# Nanobody mutations against a Cytophaga SAM-dependent methyltransferase

The surface this nanobody covered on the Cytophaga SAM-dependent methyltransferase spanned strands, loops and short helical stretches, with many acidic side chains set among aromatic and aliphatic ones. All structures and outcomes here came from a prediction model, not from measurement, and real binding may differ.

Target sequence: MSSNTDPLGTAIIDYLNQTNDPIITVESNLTEPDEIPVRYLFRNKSEMPEKELFALSKAEGRILDVGAGAGAHARILQDENKLVVALDNSAKCCEAMKKQGIKHVVCEDFFTYSDNEKFDTIFLFMNGFGIAGTIDNLEPFLIKCKSLLKPNGKIIGESADIIYLFEEEDGSVNININGKYHGEILYQMSYRNELSGWFPWLYVSVDILTDIAEKAGLKQVDLYEGMDSDYVICLQNQG

Starting nanobody: QVQLQESGGGLVQPGGSLRLSCAASGTSYFINNVGWYRQAPGKERELVASIIGFGFTKYAESVEGRFTISRDNVKNTLYLQMNSLKPEDTAMYYCRDSDFDSWGQGTQVTVSS

Predicted structure:
């Protein structure tokens, strides 16, 4: 079901219709507003950062792209003759992916999605572990991912530890100790007269993610470390 | 793949202001993880200010309150507004895109009486 509050989807459809050069405004509870040009969401492989190229290089078998958005990564995988299912809960994003010729688009909420045929690879691009929303929901999120994986299938996903945003130059850390994990962020997107409302998004350190993943039966088997505490991790289903 | 070009450096008196610009080309797209670094003669390159992700900014303690990092994602340009300049701000200033591990060639800022 499409909502009247889908600024990302509206902007993506506007881009495809070539009516303007859409810009999305993103706010967080920690920062001033920032802008995302929608054209970035349509980037090709030569325009992707190294961490995304690392992730794409690990694709095997039947692939699920969770939160596929405008379909940049799914399109590349399909053009390389990979079997990819692009999943997004936005009706407009799904419409956009279909208009671009992506063959297997599913418009559903990830937490209710099921498939009789499991996946060899689940991708979580662009900080996609953030879909968990909070640290408390990370284990349930990973259990859901595992339920969609074949034996020995892998989650290949991106996150970052954002603790550096709270560090002083002397190495001390200035964080709120009110019981919330520092990587739990609230975002709001806007475009034209649409607001998404505030939604949670999770950034999680490798150590915490790996510990929680082990409880869910997933083992770290590869890691790409970026320069700003961002990373791409490969988590393998242990059966 | 991403080419970065700094501009706006120059000679300025103490207390003055400069605005540095960094234009990205090659892809002409949103610069996501970007920052300004500087290197004074005989010193190591240090972070001055950065934007990570969607608006998370960080400043070196020595410049906080005086410098402001910003970007214009329509023009695909990163800026550094430098106010209340001091002689210790004299350095070569570099723009960096961490996602592509790319550096500009630098622009010289000299603050002298």

Numbering runs sequentially along each chain, not by an antibody scheme. Each variant was built on, and compared with, the best design at that point, called the current lead.

## G53F and G55K

In the binder's CDR2, Gly53 only grazed target Asp34, while Gly55 hydrogen-bonded to it through the backbone. Taken together, G53F and G55K appeared to favor binding in the model, and this variant became the current lead.

Phe53 packed against target Ala160, Tyr203 and Asp230, and Lys55 lay against Asp34. The ring probably filled space that glycine left empty, and lysine suits an acidic neighborhood, though their contributions could not be separated.

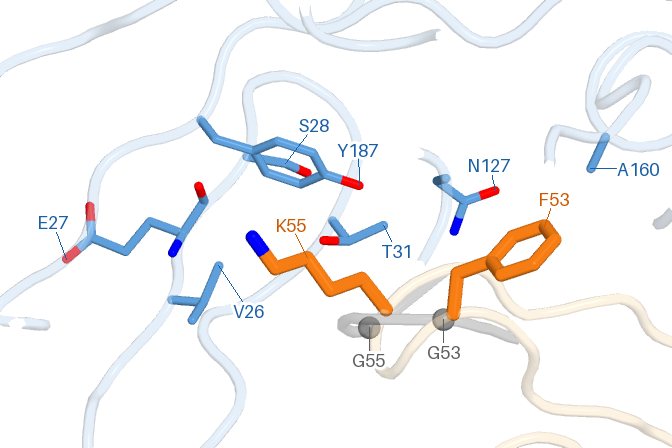
G53F and G55K near target Val26, Thr31, Ala160 and Tyr187, with old side chains gray, new ones orange and target residues blue. Each close-up shows one of several predicted models, with close polar atoms joined by dashes; the text counts only contacts that most of the models share.

## Y29R and F30Y

In CDR1, Tyr29 had no consistent target contact in this lead, while Phe30 rested on target Ile36, Pro37 and Tyr40. Y29R with F30Y was expected to leave affinity about the same, so the lead stayed.

Tyr30 kept the same partners, as fits adding only a hydroxyl. Arg29 touched target Arg39, where like charges may have offset the packing.

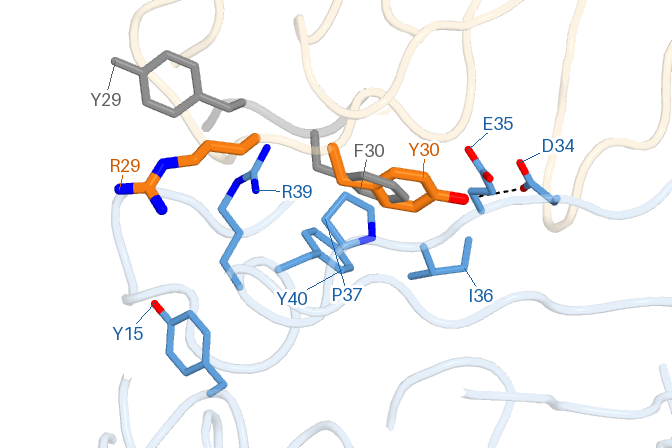
Y29R and F30Y beside target Ile36, Pro37, Arg39 and Tyr40.

## S98T and F100L

In CDR3, Ser98 hydrogen-bonded to target Asp228, and Phe100 packed on target Glu47 and Met48. The predicted verdict on S98T with F100L was destabilizing for binding, and both were dropped.

Thr98 lost the hydrogen bond and merely brushed target Met227, while Leu100 reached only Glu47. Either loss could account for the decline.

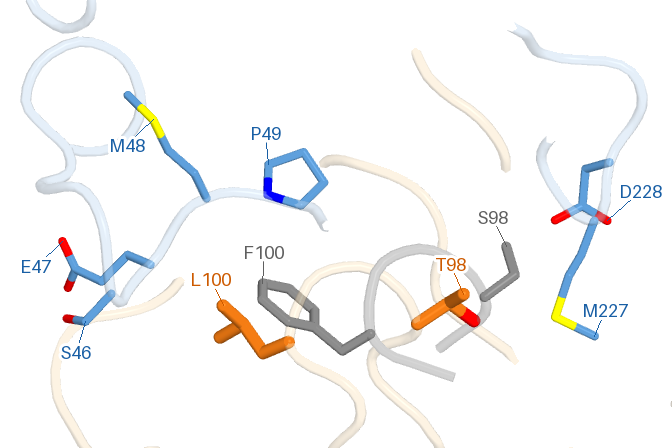
S98T and F100L with target Glu47, Met48, Met227 and Asp228.

## T57V and F100T

CDR2's Thr57 lightly touched target Leu165, and Phe100 lay on target Glu47 and Met48. For T57V with F100T, the model expected binding to fall, so the lead stood.

Val57 only skimmed target Tyr164 and Leu165, and Thr100 had no lasting contact. Threonine was probably too short to replace the ring.

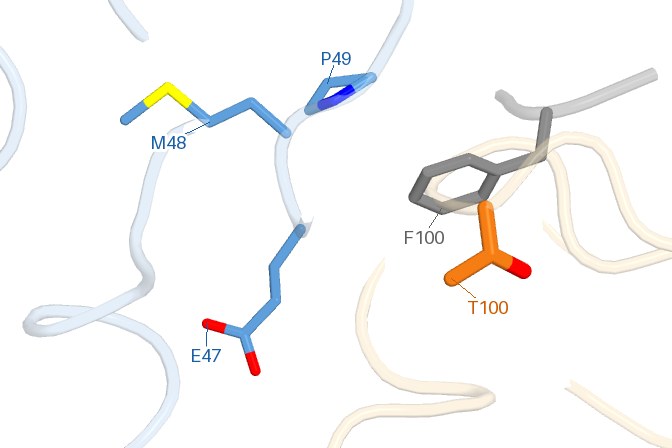
F100T near target Glu47, Met48 and Pro49.

## F30L and R96L

Phe30 sat on target Ile36, Pro37 and Tyr40, and CDR3's Arg96 on target Met227. Predicted affinity after F30L and R96L was roughly maintained, and neither was adopted.

Leu96 still packed on Met227, suggesting that this contact needed no charge. Leu30 lost its partners, so the ring was perhaps dispensable, or binder Tyr29 compensated by settling against target Arg39.

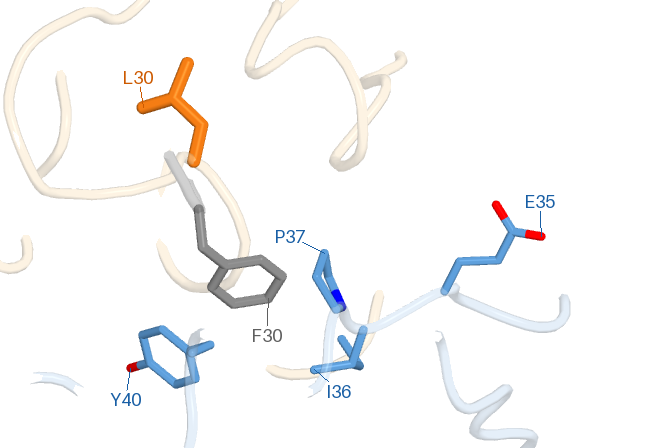
F30L beside target Ile36, Pro37 and Tyr40.

## N33E and F100L

CDR1's Asn33 sat just within reach of target Lys51, Asp228 and Asp230, while Phe100 covered target Glu47 and Met48. Together, N33E and F100L appeared to strongly disfavor binding in the model and were discarded.

The model could not place this variant reliably. A glutamate facing aspartates would plausibly be repelled, although F100L had also featured in an earlier decline.

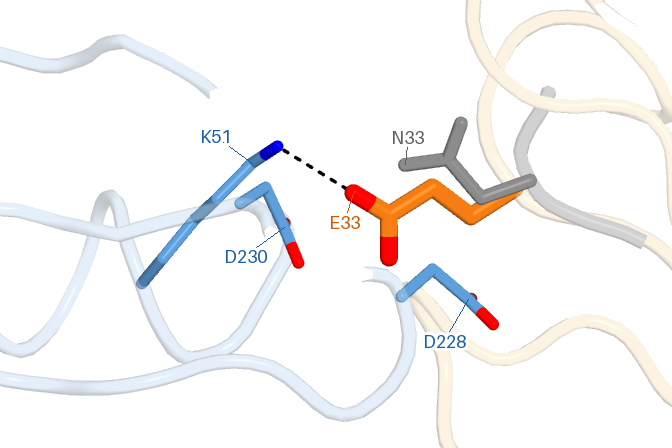
N33E with target Lys51, Asp228 and Asp230.

## D99S and F100M

CDR3's Asp99 packed on target Pro49 and shared a backbone hydrogen bond with Glu50, next to Phe100 on target Glu47 and Met48. D99S with F100M was expected to raise affinity, and this variant became the current lead.

Both new residues preserved those contacts, and binder Asn73 gained a hydrogen bond to target Asp34. Removing a negative charge near an acidic surface may have helped, while flexible methionine reached Met48 where leucine and threonine had not.

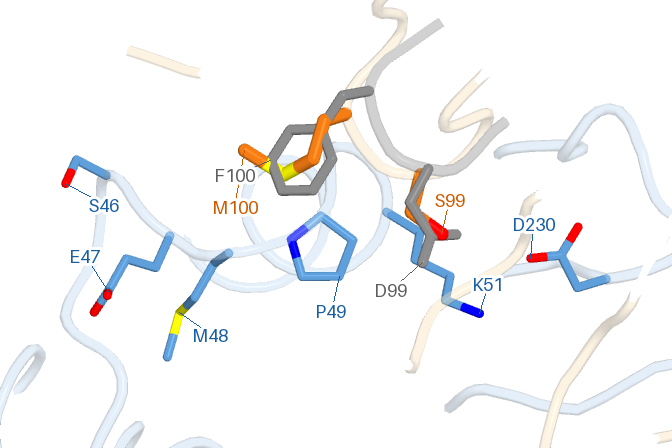
D99S and F100M with target Glu47, Met48, Pro49 and Lys51.

## F53D and K55R

Phe53 now packed on target Asn127, Ala160, Tyr203 and Asp230. Lys55 lay along target Pro33 and Asp34, hydrogen-bonding to the proline's backbone. F53D with K55R was predicted to be strongly destabilizing for binding and was rejected.

Asp53 hydrogen-bonded to target Asn127 and Tyr203, and Arg55 to Tyr187 and Tyr203, but binder Phe54 lost its hold on target Thr31 and Tyr187. The new bonds probably could not repay lost packing and the cost of burying charge.

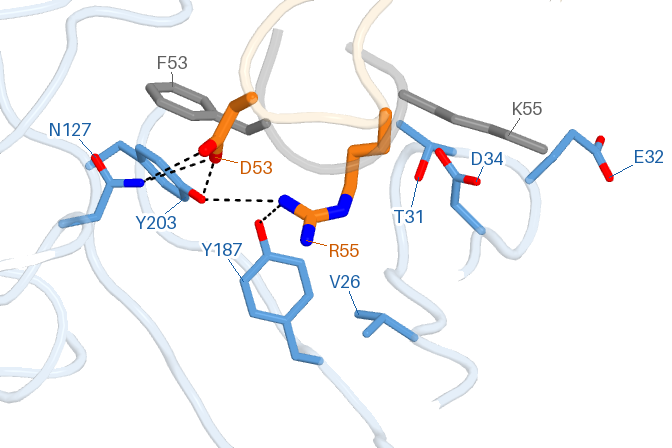
F53D and K55R among target Thr31, Asn127, Tyr187 and Tyr203.

## Y29D and N32S

In this lead, Tyr29 packed on target Arg39 and Tyr40, and CDR1's Asn32 hydrogen-bonded to Tyr40. For Y29D with N32S, the model expected binding to fall sharply, leaving the lead unchanged.

Asp29 formed a salt bridge with target Arg39, but Ser32 hardly reached Tyr40. An exposed ion pair was probably poor compensation for loosening the grip on that tyrosine.

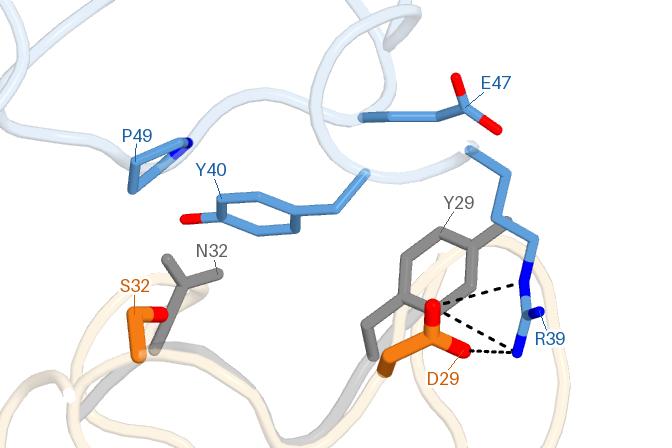
Y29D and N32S beside target Arg39 and Tyr40.

## F54H and K58P

In CDR2, Phe54 packed on target Val26, Ile36 and Tyr187 and made a backbone hydrogen bond to Thr31. Lys58 leaned on target Tyr164. Predicted affinity after F54H and K58P decreased steeply, and neither was kept.

No trustworthy pose emerged. Histidine may be too polar for that patch, or proline may have distorted the binder's backbone at 58.

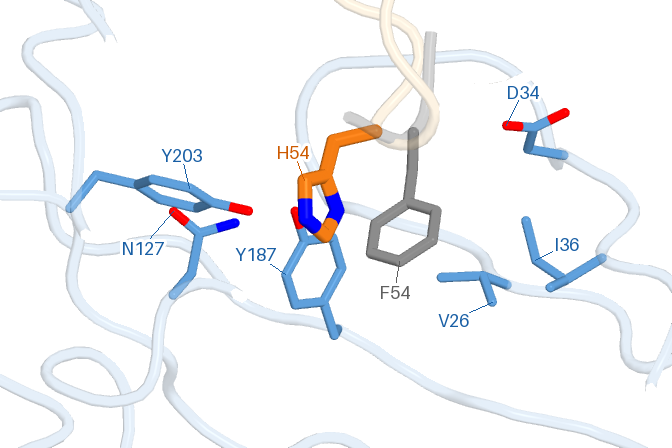
F54H laid onto the earlier design's pose, near target Val26, Ile36 and Tyr187.

## S98F

Ser98 still hydrogen-bonded to target Asp228. Taken on its own, S98F appeared to strongly disfavor binding in the model, so serine stayed.

Phe98 packed on target Met227 and Asp228, but its ring could not supply the hydrogen bond and may have crowded the carboxylate. Threonine had lost the same bond.

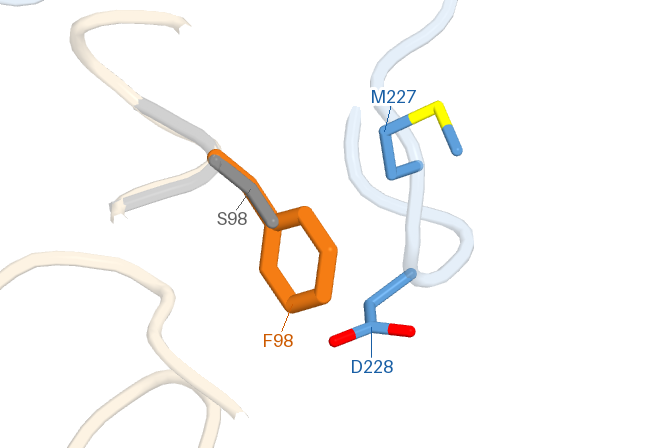
S98F against target Met227 and Asp228.

## V34A

The binder's Val34, in CDR1, had no regular contact with the target. V34A was expected to raise affinity, and it joined the lead.

Ala34 made no steady contact either, so the effect was presumably indirect. A smaller side chain may have let the loops resettle: binder Ser50 gained a hydrogen bond to target Asp228, and Phe53 traded target Asn127 for Tyr40 and Met126.

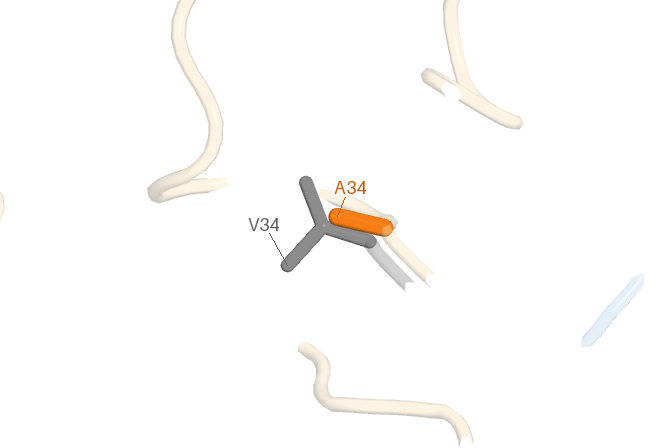
V34A, with no target residue close enough to be drawn.

## N33Q and F54P

Asn33 now hydrogen-bonded to target Asp228 and Asp230. Phe54 packed on target Val26, Ile36 and Tyr187, with backbone hydrogen bonds to Thr31 and Asp34. The predicted verdict on N33Q with F54P was stabilizing for binding, and both entered the lead.

Gln33 kept the bonds to the aspartates. Pro54 retained target Thr31 and Tyr187, while binder Phe53 moved onto target Val26 and Asp34. Proline may have stiffened the loop and made room for its neighbor, but neither mutation was tested alone.

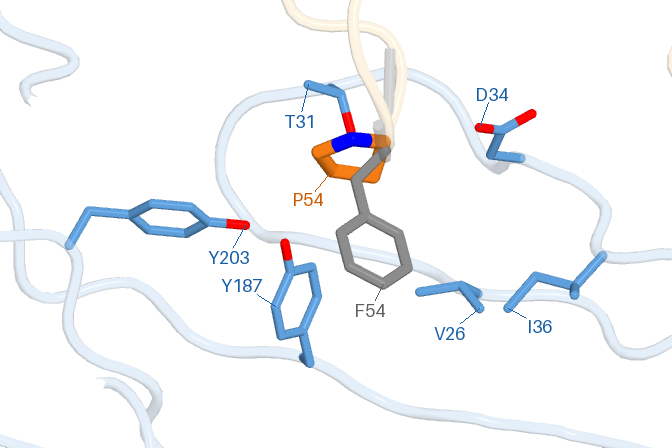
F54P among target Val26, Thr31, Ile36 and Tyr187.

## S50G and P54S

CDR2's Ser50 hydrogen-bonded to target Asp228, while Pro54 held target Thr31 and Tyr187. For S50G with P54S, the model expected binding to drop steeply, and the lead was retained.

The model found no convincing arrangement. Removing a hydroxyl partner for Asp228 could have contributed, as could making the loop more flexible and position 54 more polar.

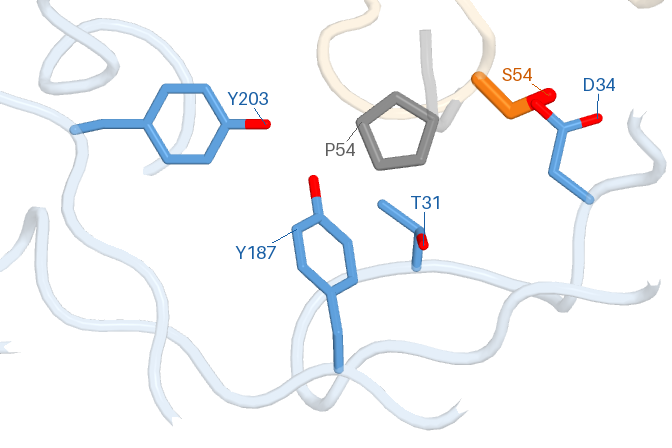
P54S laid onto the earlier design's pose, near target Thr31 and Tyr187.

## I31V and S50A

CDR1's Ile31 packed on target Ile36 and Tyr40, and Ser50 bonded to target Asp228. Predicted affinity after I31V and S50A decreased sharply, so both were set aside.

Val31 reached only Tyr40, and Ala50 lost steady contact. Each mutation removed very little, suggesting that at least one site demanded a close fit.

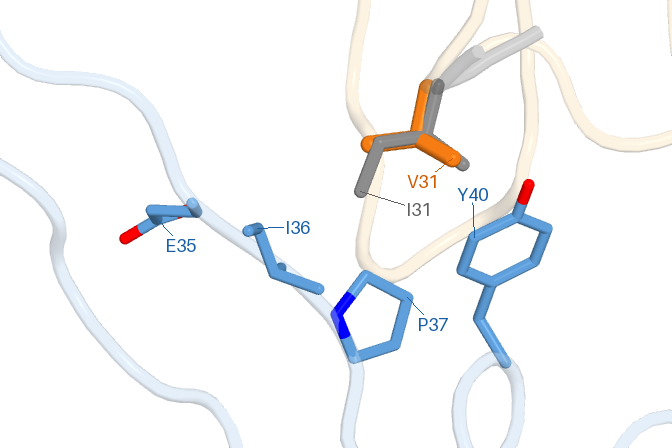
I31V beside target Ile36, Pro37 and Tyr40.

## S99W

Ser99 rested on target Pro49 and was bonded, backbone to backbone, with Glu50. By itself, S99W appeared to strongly disfavor binding in the model and was not kept.

Trp99 touched target Tyr40, Arg43, Pro49 and Glu52 and hydrogen-bonded to Glu47's backbone. However, the Glu50 bond disappeared, and binder Thr27 lost target Ser46. The bulky indole probably gained its contacts by displacing better ones.

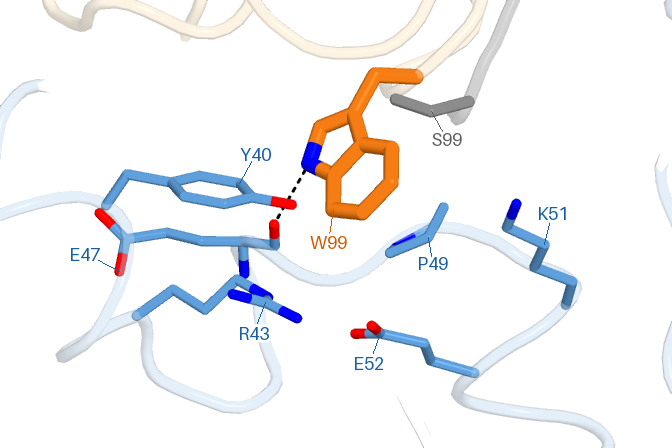
S99W among target Tyr40, Arg43, Glu47, Pro49 and Glu52.

## I31M and Q33Y

Ile31 lay on target Ile36 and Tyr40, and Gln33 hydrogen-bonded to target Asp228 and Asp230. I31M with Q33Y was expected to lower affinity greatly, and the lead held.

Met31 kept its partners and added target Pro37, whereas Tyr33 packed on Met227 and Asp228 without the hydrogen bonds. Losing those bonds seems the likelier cause, though methionine was not tested separately.

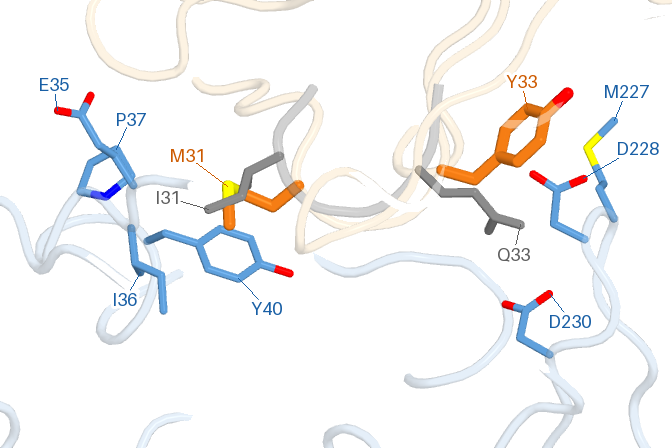
I31M and Q33Y with target Ile36, Tyr40, Asp228 and Asp230.

## The resulting design

The best design overall carried N33Q, V34A, G53F, F54P, G55K, D99S and F100M. Its predicted binding was far better than the starting nanobody's, with a confidently modelled interface.

Final nanobody: QVQLQESGGGLVQPGGSLRLSCAASGTSYFINQAGWYRQAPGKERELVASIIFPKFTKYAESVEGRFTISRDNVKNTLYLQMNSLKPEDTAMYYCRDSSMDSWGQGTQVTVSS

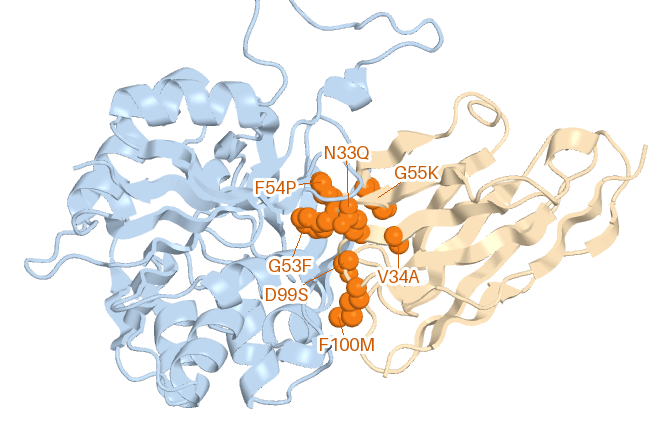
The whole final complex, with the target pale blue, the binder pale orange and side chains that differ from the start as orange spheres.

## What this target wants from a binder

The predictions favored neutral hydrogen-bond donors facing target Asp228 and Asp230: Gln33 and Ser50, with serine also preferred at binder position 98. They favored nonpolar packing from Ile31, Phe53 and Pro54 across target Val26, Ile36, Tyr40 and Tyr187, with Lys55 beside target Asp34. Around target Glu47 to Glu50, they preferred small Ser99 and long, flexible Met100, and away from the interface, small Ala34.

Binder Tyr29 and Asn32 helped hold target Tyr40, while positions 30 and 96 seemed tolerant. Phe56 on target Leu30 and Leu165, and Arg71's salt bridge to target Asp34, were present at both start and finish but were never varied.

The predictions argued most directly against large aromatics at binder positions 98 and 99. With less certainty, because those mutations came in pairs, they disfavored acids at 29, 33 and 53, tyrosine at 33, polar residues at 54, proline at 58, and trimming 31, 32, 50 or 100.